# Substitutions in a minibinder against a Gimesia chilikensis protein

The target is a carboxypeptidase regulatory-like domain-containing protein from Gimesia chilikensis: MKLQYSARRVTSSRYLKRLWLILLLSLSCGWHAGCQSEPDSGQSVVGRVFVEGAPLEHGVITLRPLQGTPGPKVVAAVRDGEFQIPAEQGPWPGKFEVLISATPSDVQAVMSGASHEEIRKRASEPPRIIASPKQGATRQHLVVKAGESMECEFHLKWAPVR

The starting design is a 76-residue minibinder: SRLYEEIRRLTRYPPPVELDENGNPKPGPYTPPSEELVREVAERLREAGYRDVTAEEVARELDELSDVYGPYVPRL

Folding the sequences together gives this model.
Amino acid sequence: MKLQYSARRVTSSRYLKRLWLILLLSLSCGWHAGCQSEPDSGQSVVGRVFVEGAPLEHGVITLRPLQGTPGPKVVAAVRDGEFQIPAEQGPWPGKFEVLISATPSDVQAVMSGASHEEIRKRASEPPRIIASPKQGATRQHLVVKAGESMECEFHLKWAPVR
Amino acid sequence: SRLYEEIRRLTRYPPPVELDENGNPKPGPYTPPSEELVREVAERLREAGYRDVTAEEVARELDELSDVYGPYVPRL
């Protein structure tokens, strides 16, 4: 029997059609570079922040992507110990370092539309610093998973006054 | 750093930012400042005596400022 009558190879060529379809699907997936509309794949993150048992009245929480996590850092205000990041502005799934800072008095004045003189007065006040004994006492890690909203809680301490 | 403090002083006034229904800055992904803004900040820093400041250094310090001010786009 000749190799050309390997109609069994021709019959098995149906695997080639499957491979061709798989390749087409792969090419389609490879075209998502930058030109696609923004996906709604962000994840909601909400939570509470306490410093020495009291809610952090004015602060900022930053979710900074760790190596291998796509996307930009995400920043949100903390007010009365609470923060909310809706999915539309939320982080992409992955691992994040959490950075939390108290809002300085002069920055609070800027945000409230205070006069230039009041802002200058408050800028001379030493800021309250959240403790960072190993560079990141606020070095909390957060794993954000696809399809899950996150609820989290942070319990921090003030650094000693200098 | 001294560079951080000078950039903070130059950008202290609130930029136009989107606010939520409670008057707080909306949360969201950090948007890097435009090249034009970074260049202008660097030029003002050089006029103030920071002779060797680079656009990369300015952009990095503005990124760090967002950890204190929250989600905003700085203006001069």

The site combines target strands, their adjoining loops and a helical patch. A long binder loop runs beside the strands, where Gly28 and Tyr30 form backbone hydrogen bonds with target Val75 and Lys73, respectively. From the binder's third helix, Asp63 and Asp67 form salt bridges with target Arg64 and Lys73. At the helical patch, binder Arg8 and Arg12 pair with target Asp106.

All structures and binding effects described here are computed, and none has been measured. Each step modifies the current lead, the best design so far.

## 1. Arg12 to Ser and Gly28 to Ala

Changing binder Arg12 to Ser and Gly28 to Ala is predicted to diminish binding. Serine is short and uncharged, and the salt bridge from position 12 to target Asp106 disappears. Ala28 loses the backbone hydrogen bond to target Val75, while binder Pro29 comes away from target Pro72. Either substitution could be responsible, and neither is kept.

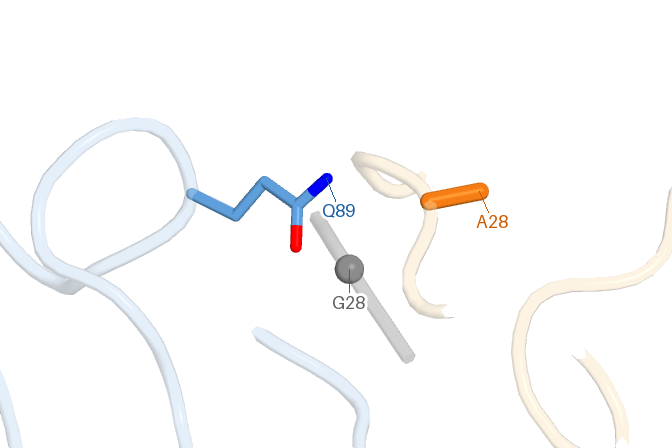
Gly28 to Ala near target Gln89, with the old binder laid onto the new pose, the old residue in gray, the new in orange and the target's in blue. The close-ups each come from a single predicted structure, whose polar contacts are dashed; some don't hold up in repeat predictions, and the text doesn't count them.

## 2. Gly28 to Ala

On its own, Gly28 to Ala is predicted to destabilize the complex. The backbone hydrogen bond again gives way to glancing contact with target Val75 and Gln89. Binder Tyr30 gains packing against target Val75, but binder Pro27 leaves target Ala76 and Ile85, and binder Pro29 leaves target Pro72. In this sequence context, the loop may need glycine's flexibility to lie against the strand. The starting design remains the current lead.

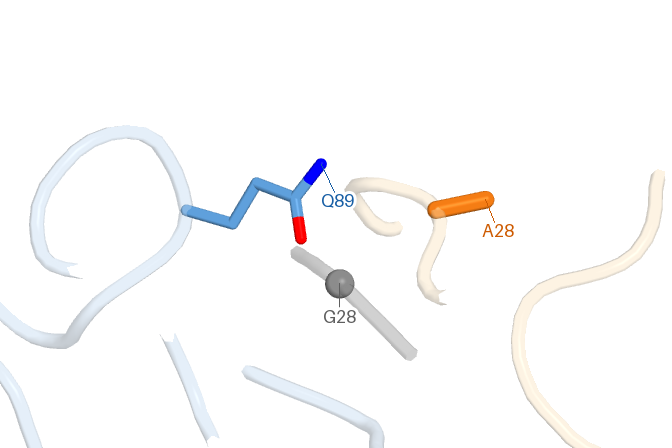
Gly28 to Ala beside target Gln89, with the old binder superimposed on the new pose.

## 3. Asp63 to Arg and Tyr69 to Glu

Asp63 to Arg with Tyr69 to Glu, both in the binder's third helix, is predicted to diminish binding sharply. The variant has no reliable bound arrangement, so only the old contacts offer clues. Arginine would put positive charge where aspartate pairs with target Arg64 and Lys73, and glutamate would replace a ring resting on the nonpolar target Val107. Both look like poor matches, and both are dropped.

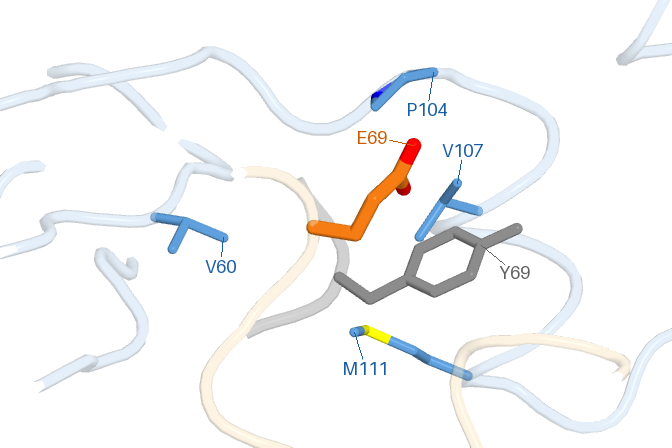
Tyr69 to Glu, laid onto the earlier design's pose, with target Val60, Pro104, Val107 and Met111.

## 4. Tyr13 to Trp, Pro27 to Met, Ser66 to Leu and Gly70 to Ala

Together, these binder substitutions are predicted to destabilize the complex severely, and the variant cannot be placed with confidence. In the current lead, Tyr13 lies against target His116, Pro27 rests on target Ala76 and Ile85, Ser66 hydrogen-bonds to target Lys73, and Gly70 grazes target Val60 and Val75. Every replacement is larger, and leucine lacks serine's hydroxyl. Crowding or lost hydrogen bonding could explain the result, but no single cause is isolated. The set is discarded.

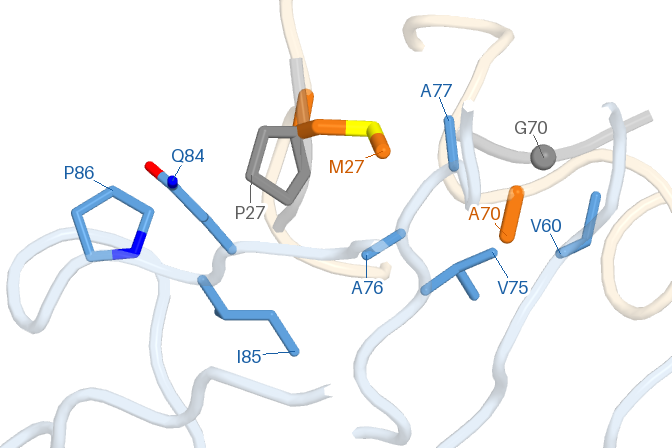
Pro27 to Met and Gly70 to Ala on the earlier design's pose, with target residues including Val60, Val75, Ala76 and Ile85.

## 5. Val68 to Ala

Trimming Val68 to Ala in the binder's third helix is predicted to diminish binding. Valine sits against target Pro104, whereas alanine only brushes target Val60, Ser101, Thr103 and Pro104. The smaller side chain probably leaves this patch underfilled, and Val68 stays.

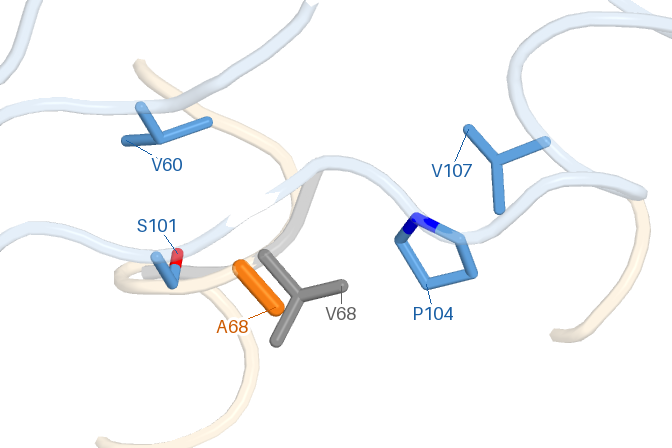
Val68 to Ala among target Val60, Ser101, Pro104 and Val107.

## 6. Gly28 to Ala and Pro29 to Arg

Pairing Gly28 to Ala with Pro29 to Arg in the binder loop is predicted to boost binding. Arg29 preserves proline's packing against target Pro72 and Gln89 and extends it to target Trp92. It also forms a salt bridge with target Asp40 and hydrogen-bonds to the backbone of target Ala87, Glu88 and Gly90, partners well suited to a long, positively charged hydrogen-bond donor.

This time Ala28 retains the backbone bond to target Val75. Since alanine alone is unfavorable in step 2, the gain most likely comes from arginine, although Arg29 is not tested beside glycine. Both substitutions enter the current lead.

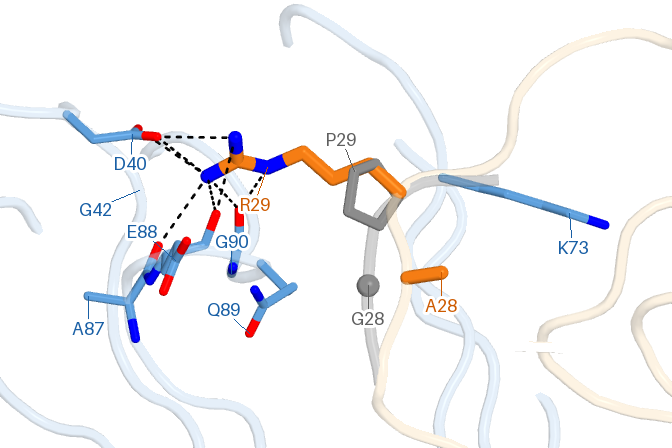
Pro29 to Arg and Gly28 to Ala with target Asp40, Gly42, Lys73 and Ala87 through Gly90.

## 7. Arg9 to Glu

Arg9 to Glu, in the binder's first helix, is predicted to leave binding essentially unchanged. Neither side chain makes lasting contact with the target, which may be why the charge reversal is tolerated. The current lead keeps Arg9.

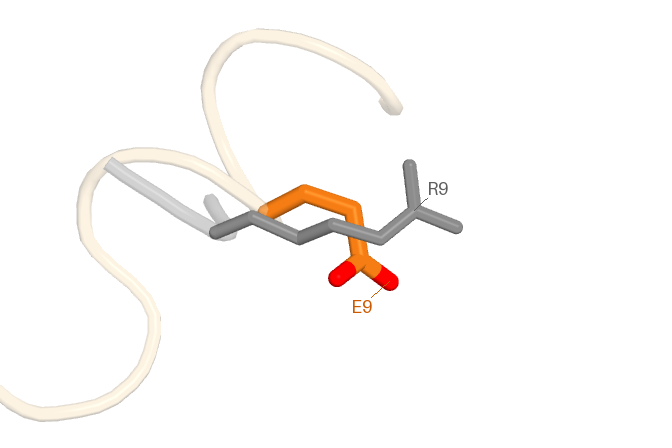
Arg9 to Glu, with no target residue close enough to draw.

## 8. Arg9 to Glu and Pro74 to Asp

Combining binder Arg9 to Glu with Pro74 to Asp is predicted to destabilize the complex greatly. Neither position steadily touches the target before or after. Even so, the binder shifts: its Arg8 loses the salt bridge to target Asp106, and its Arg29 leaves target Trp92. Step 7 points to Asp74 as the cause, alone or together with Glu9. Proline may help shape the binder's terminal loop, and it is retained, as is Arg9.

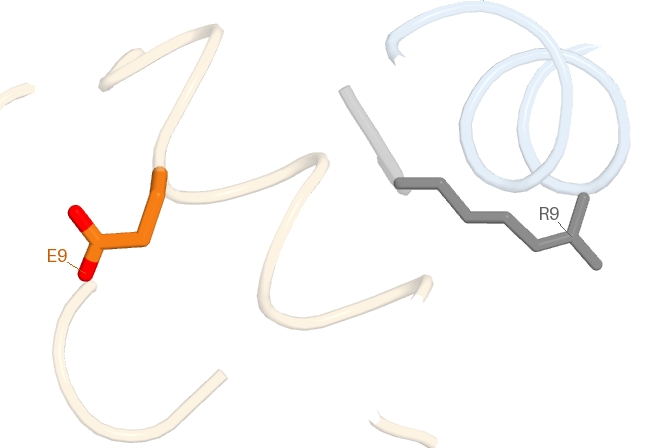
Arg9 to Glu, with the old binder laid onto the new pose and no target residue within drawing range.

## 9. Pro27 to Thr

The loop substitution Pro27 to Thr is predicted to diminish binding. In the current lead, proline lies against target Ala76, Ile85 and Pro86. Threonine trades the last of these for target Gln89, and binder Pro14 gains contact with target Val107. Such similar packing does not readily explain the loss, so the rigidity of the proline ring may be what matters. Pro27 stays.

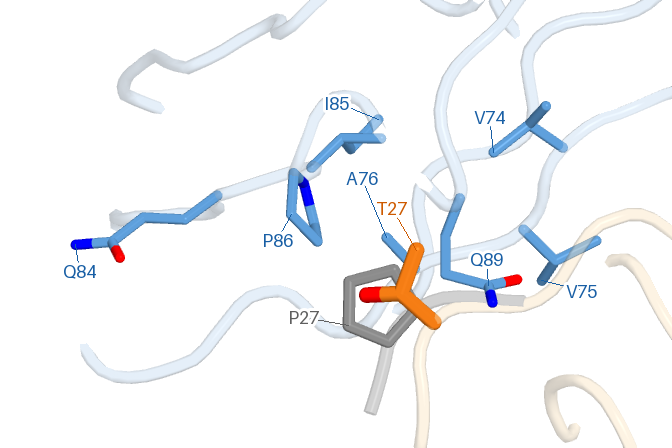
Pro27 to Thr with target residues including Ala76, Ile85, Pro86 and Gln89.

## 10. Thr11 to Ile

In the binder's first helix, Thr11 to Ile is predicted to stabilize the complex. Neither residue has a persistent target partner, so the contacts offer no explanation. The more hydrophobic isoleucine might improve packing within the binder. Ile11 is carried forward.

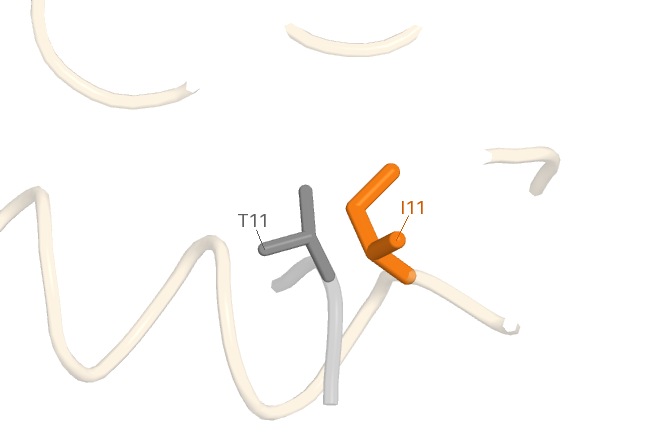
Thr11 to Ile, with no target residue near enough to show.

## 11. Ala28 to Pro, Arg29 to Tyr, Ser66 to Glu and Val68 to Leu

This group of binder substitutions is predicted to diminish binding drastically and yields no dependable pose. Proline lacks the amide hydrogen that Ala28 may use to bond with target Val75, and tyrosine cannot reproduce Arg29's salt bridge to target Asp40. Glutamate and leucine would add bulk beside target Lys73 and Pro104, respectively. Any of these could contribute, and the current lead is unchanged.

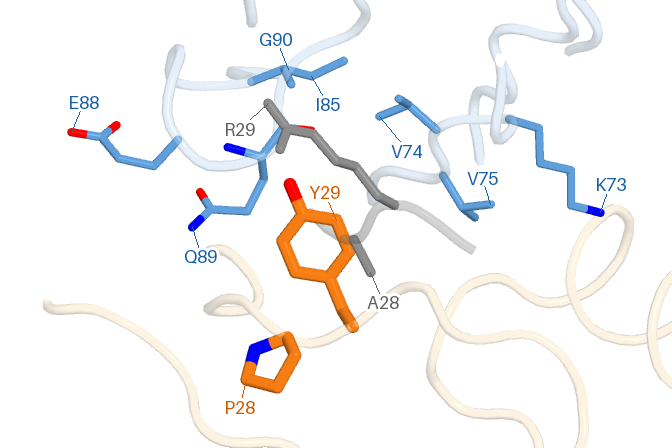
Arg29 to Tyr and Ala28 to Pro on the earlier design's pose, with target residues including Lys73, Val75, Glu88 and Gln89.

## 12. Pro71 to Met

Pro71 to Met, in the loop after the binder's third helix, is predicted to destabilize the complex strongly. In the current lead, proline rests on target Ala76. Methionine lies against target Val75 instead, and binder Tyr13 gains contact with target Val107. These modest changes do not account for so large a loss, and the substitution is set aside.

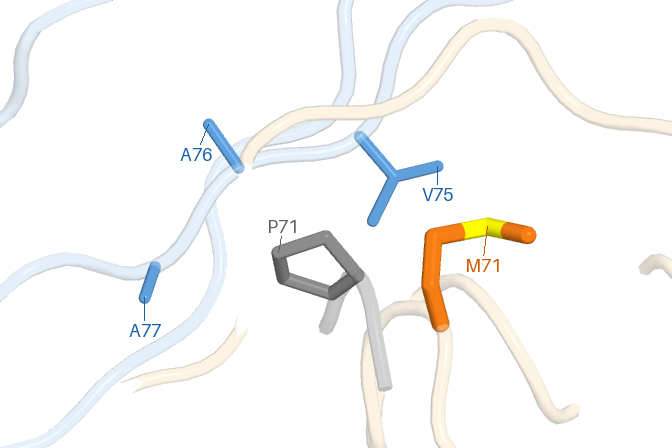
Pro71 to Met beside target Val75, Ala76 and Ala77.

## 13. Lys26 to Arg, Glu43 to Arg, Pro71 to Met and Tyr72 to Phe

Made together, these binder substitutions are predicted to boost binding. The new residues contribute little direct contact. Arg26 and Met71 only skim target Val75, position 43 in the second helix has no steady partner, and Phe72 gives up tyrosine's packing against target Met111.

Elsewhere, binder Arg12 gains a salt bridge to target Asp106 and packing against target Val107, while binder Tyr13 gains a hydrogen bond to that same aspartate. Binder Arg8 releases target Asp106, and binder Pro27 leaves target Ile85. This rearrangement may underlie the gain, but no one substitution can be credited. Met71, costly alone, is at least tolerated in this company. The whole set enters the current lead.

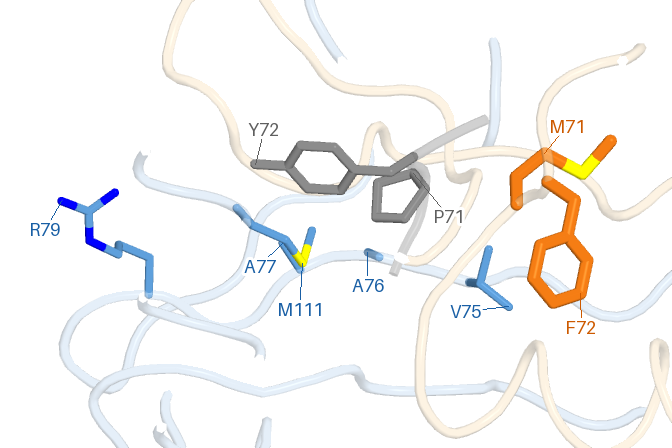
Pro71 to Met and Tyr72 to Phe with target Val75, Ala76, Ala77, Arg79 and Met111.

## 14. Arg75 to Phe

Near the binder's C-terminus, Arg75 to Phe is predicted to diminish binding. Neither residue holds a steady target contact, which leaves the cause unclear. A hydrophobic ring may suit this loop less well than a charged side chain. Arg75 is kept.

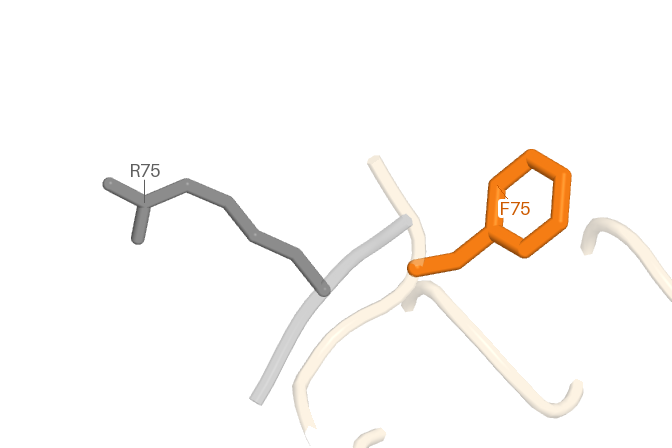
Arg75 to Phe, with no target residue close enough to appear.

## 15. Arg12 to Met, Leu19 to Tyr, Asp63 to Arg and Gly70 to Pro

These binder substitutions are predicted to destabilize the complex severely. Met12 still meets target Val107 but cannot form the salt bridge to target Asp106, and Arg63 loses aspartate's bonds to target Lys73. Tyr19, like leucine, only grazes target Met111.

The binder shifts, with Pro70 now against target Thr62 and Val75, while binder Asp67 loses its hold on target Thr62 and Ser101. New contacts, including a salt bridge from binder Arg8 to target Asp106, apparently cannot offset the disrupted polar network. None of the substitutions is kept.

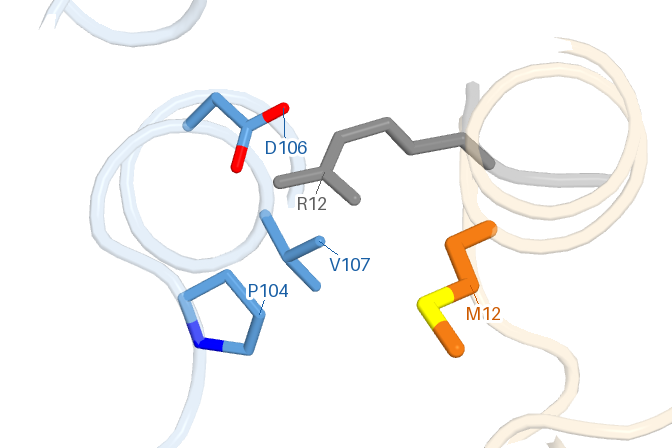
Arg12 to Met beside target Pro104, Asp106 and Val107.

## 16. Ala28 to Pro and Met71 to Phe

Changing binder Ala28 to Pro and Met71 to Phe is predicted to diminish binding greatly. Pro28 loses the backbone hydrogen bond to target Val75, and Phe71, like methionine, hardly reaches that valine. The pose moves, separating binder Arg12 and Tyr13 from target Asp106, although binder Asp63 and Val68 gain contact with target Arg64 and Pro104, respectively. Proline's missing amide hydrogen is a plausible cause, consistent with step 11, but its effect is not isolated. The current lead stands.

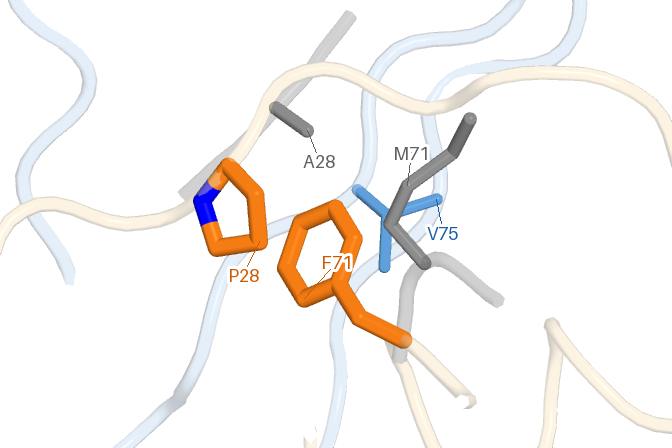
Ala28 to Pro and Met71 to Phe near target Val75, with the old binder laid onto the new pose.

## The resulting design

The best design overall comes from step 13: SRLYEEIRRLIRYPPPVELDENGNPRPARYTPPSEELVREVARRLREAGYRDVTAEEVARELDELSDVYGMFVPRL

It carries Thr11 to Ile, Lys26 to Arg, Gly28 to Ala, Pro29 to Arg, Glu43 to Arg, Pro71 to Met and Tyr72 to Phe. Together they are predicted to boost binding greatly over the starting design, and the interface is modelled with confidence.

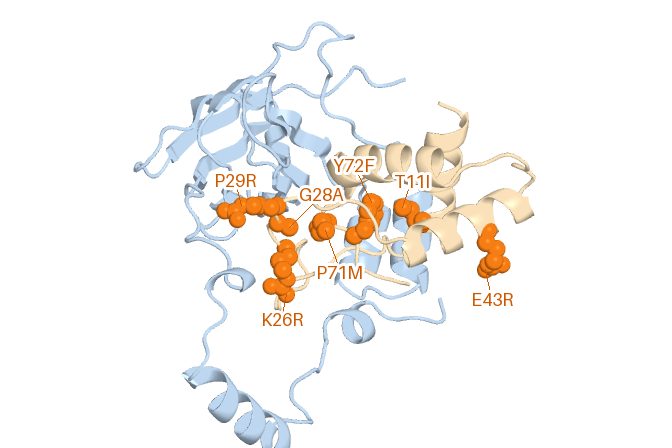
The whole final complex, with the target in pale blue, the binder in pale orange and side chains that differ from the start as orange spheres.

## What this target wants from a binder

The predictions favor a binder loop whose backbone pairs with target Val75 and Lys73 through positions 28 and 30. Proline is preferred to threonine at binder position 27, and arginine at 29 reaches target Asp40 and the backbone of the target's Ala87 to Gly90 loop. Binder position 28 suits a small residue, with alanine accepted beside Arg29 but disfavored beside Pro29.

In the binder's third helix, the favored designs keep acidic Asp63 and Asp67 and the small, polar Ser66 facing the basic patch of target Arg64 and Lys73, and they keep valine over alanine at 68. Target Asp106 is matched by a positive side chain at binder position 12 and a hydrogen-bonding aromatic at 13. Binder Pro14, Pro15 and Tyr69 cover the nonpolar surface of target Val107, Val110 and Met111.

The predictions argue against proline at binder position 28 and arginine at 63, though both are seen only in combinations. They also call for care in the binder's terminal loop, where Met71 alone, Asp74 alongside Glu9, and Phe75 are all unfavorable despite little direct contact with the target.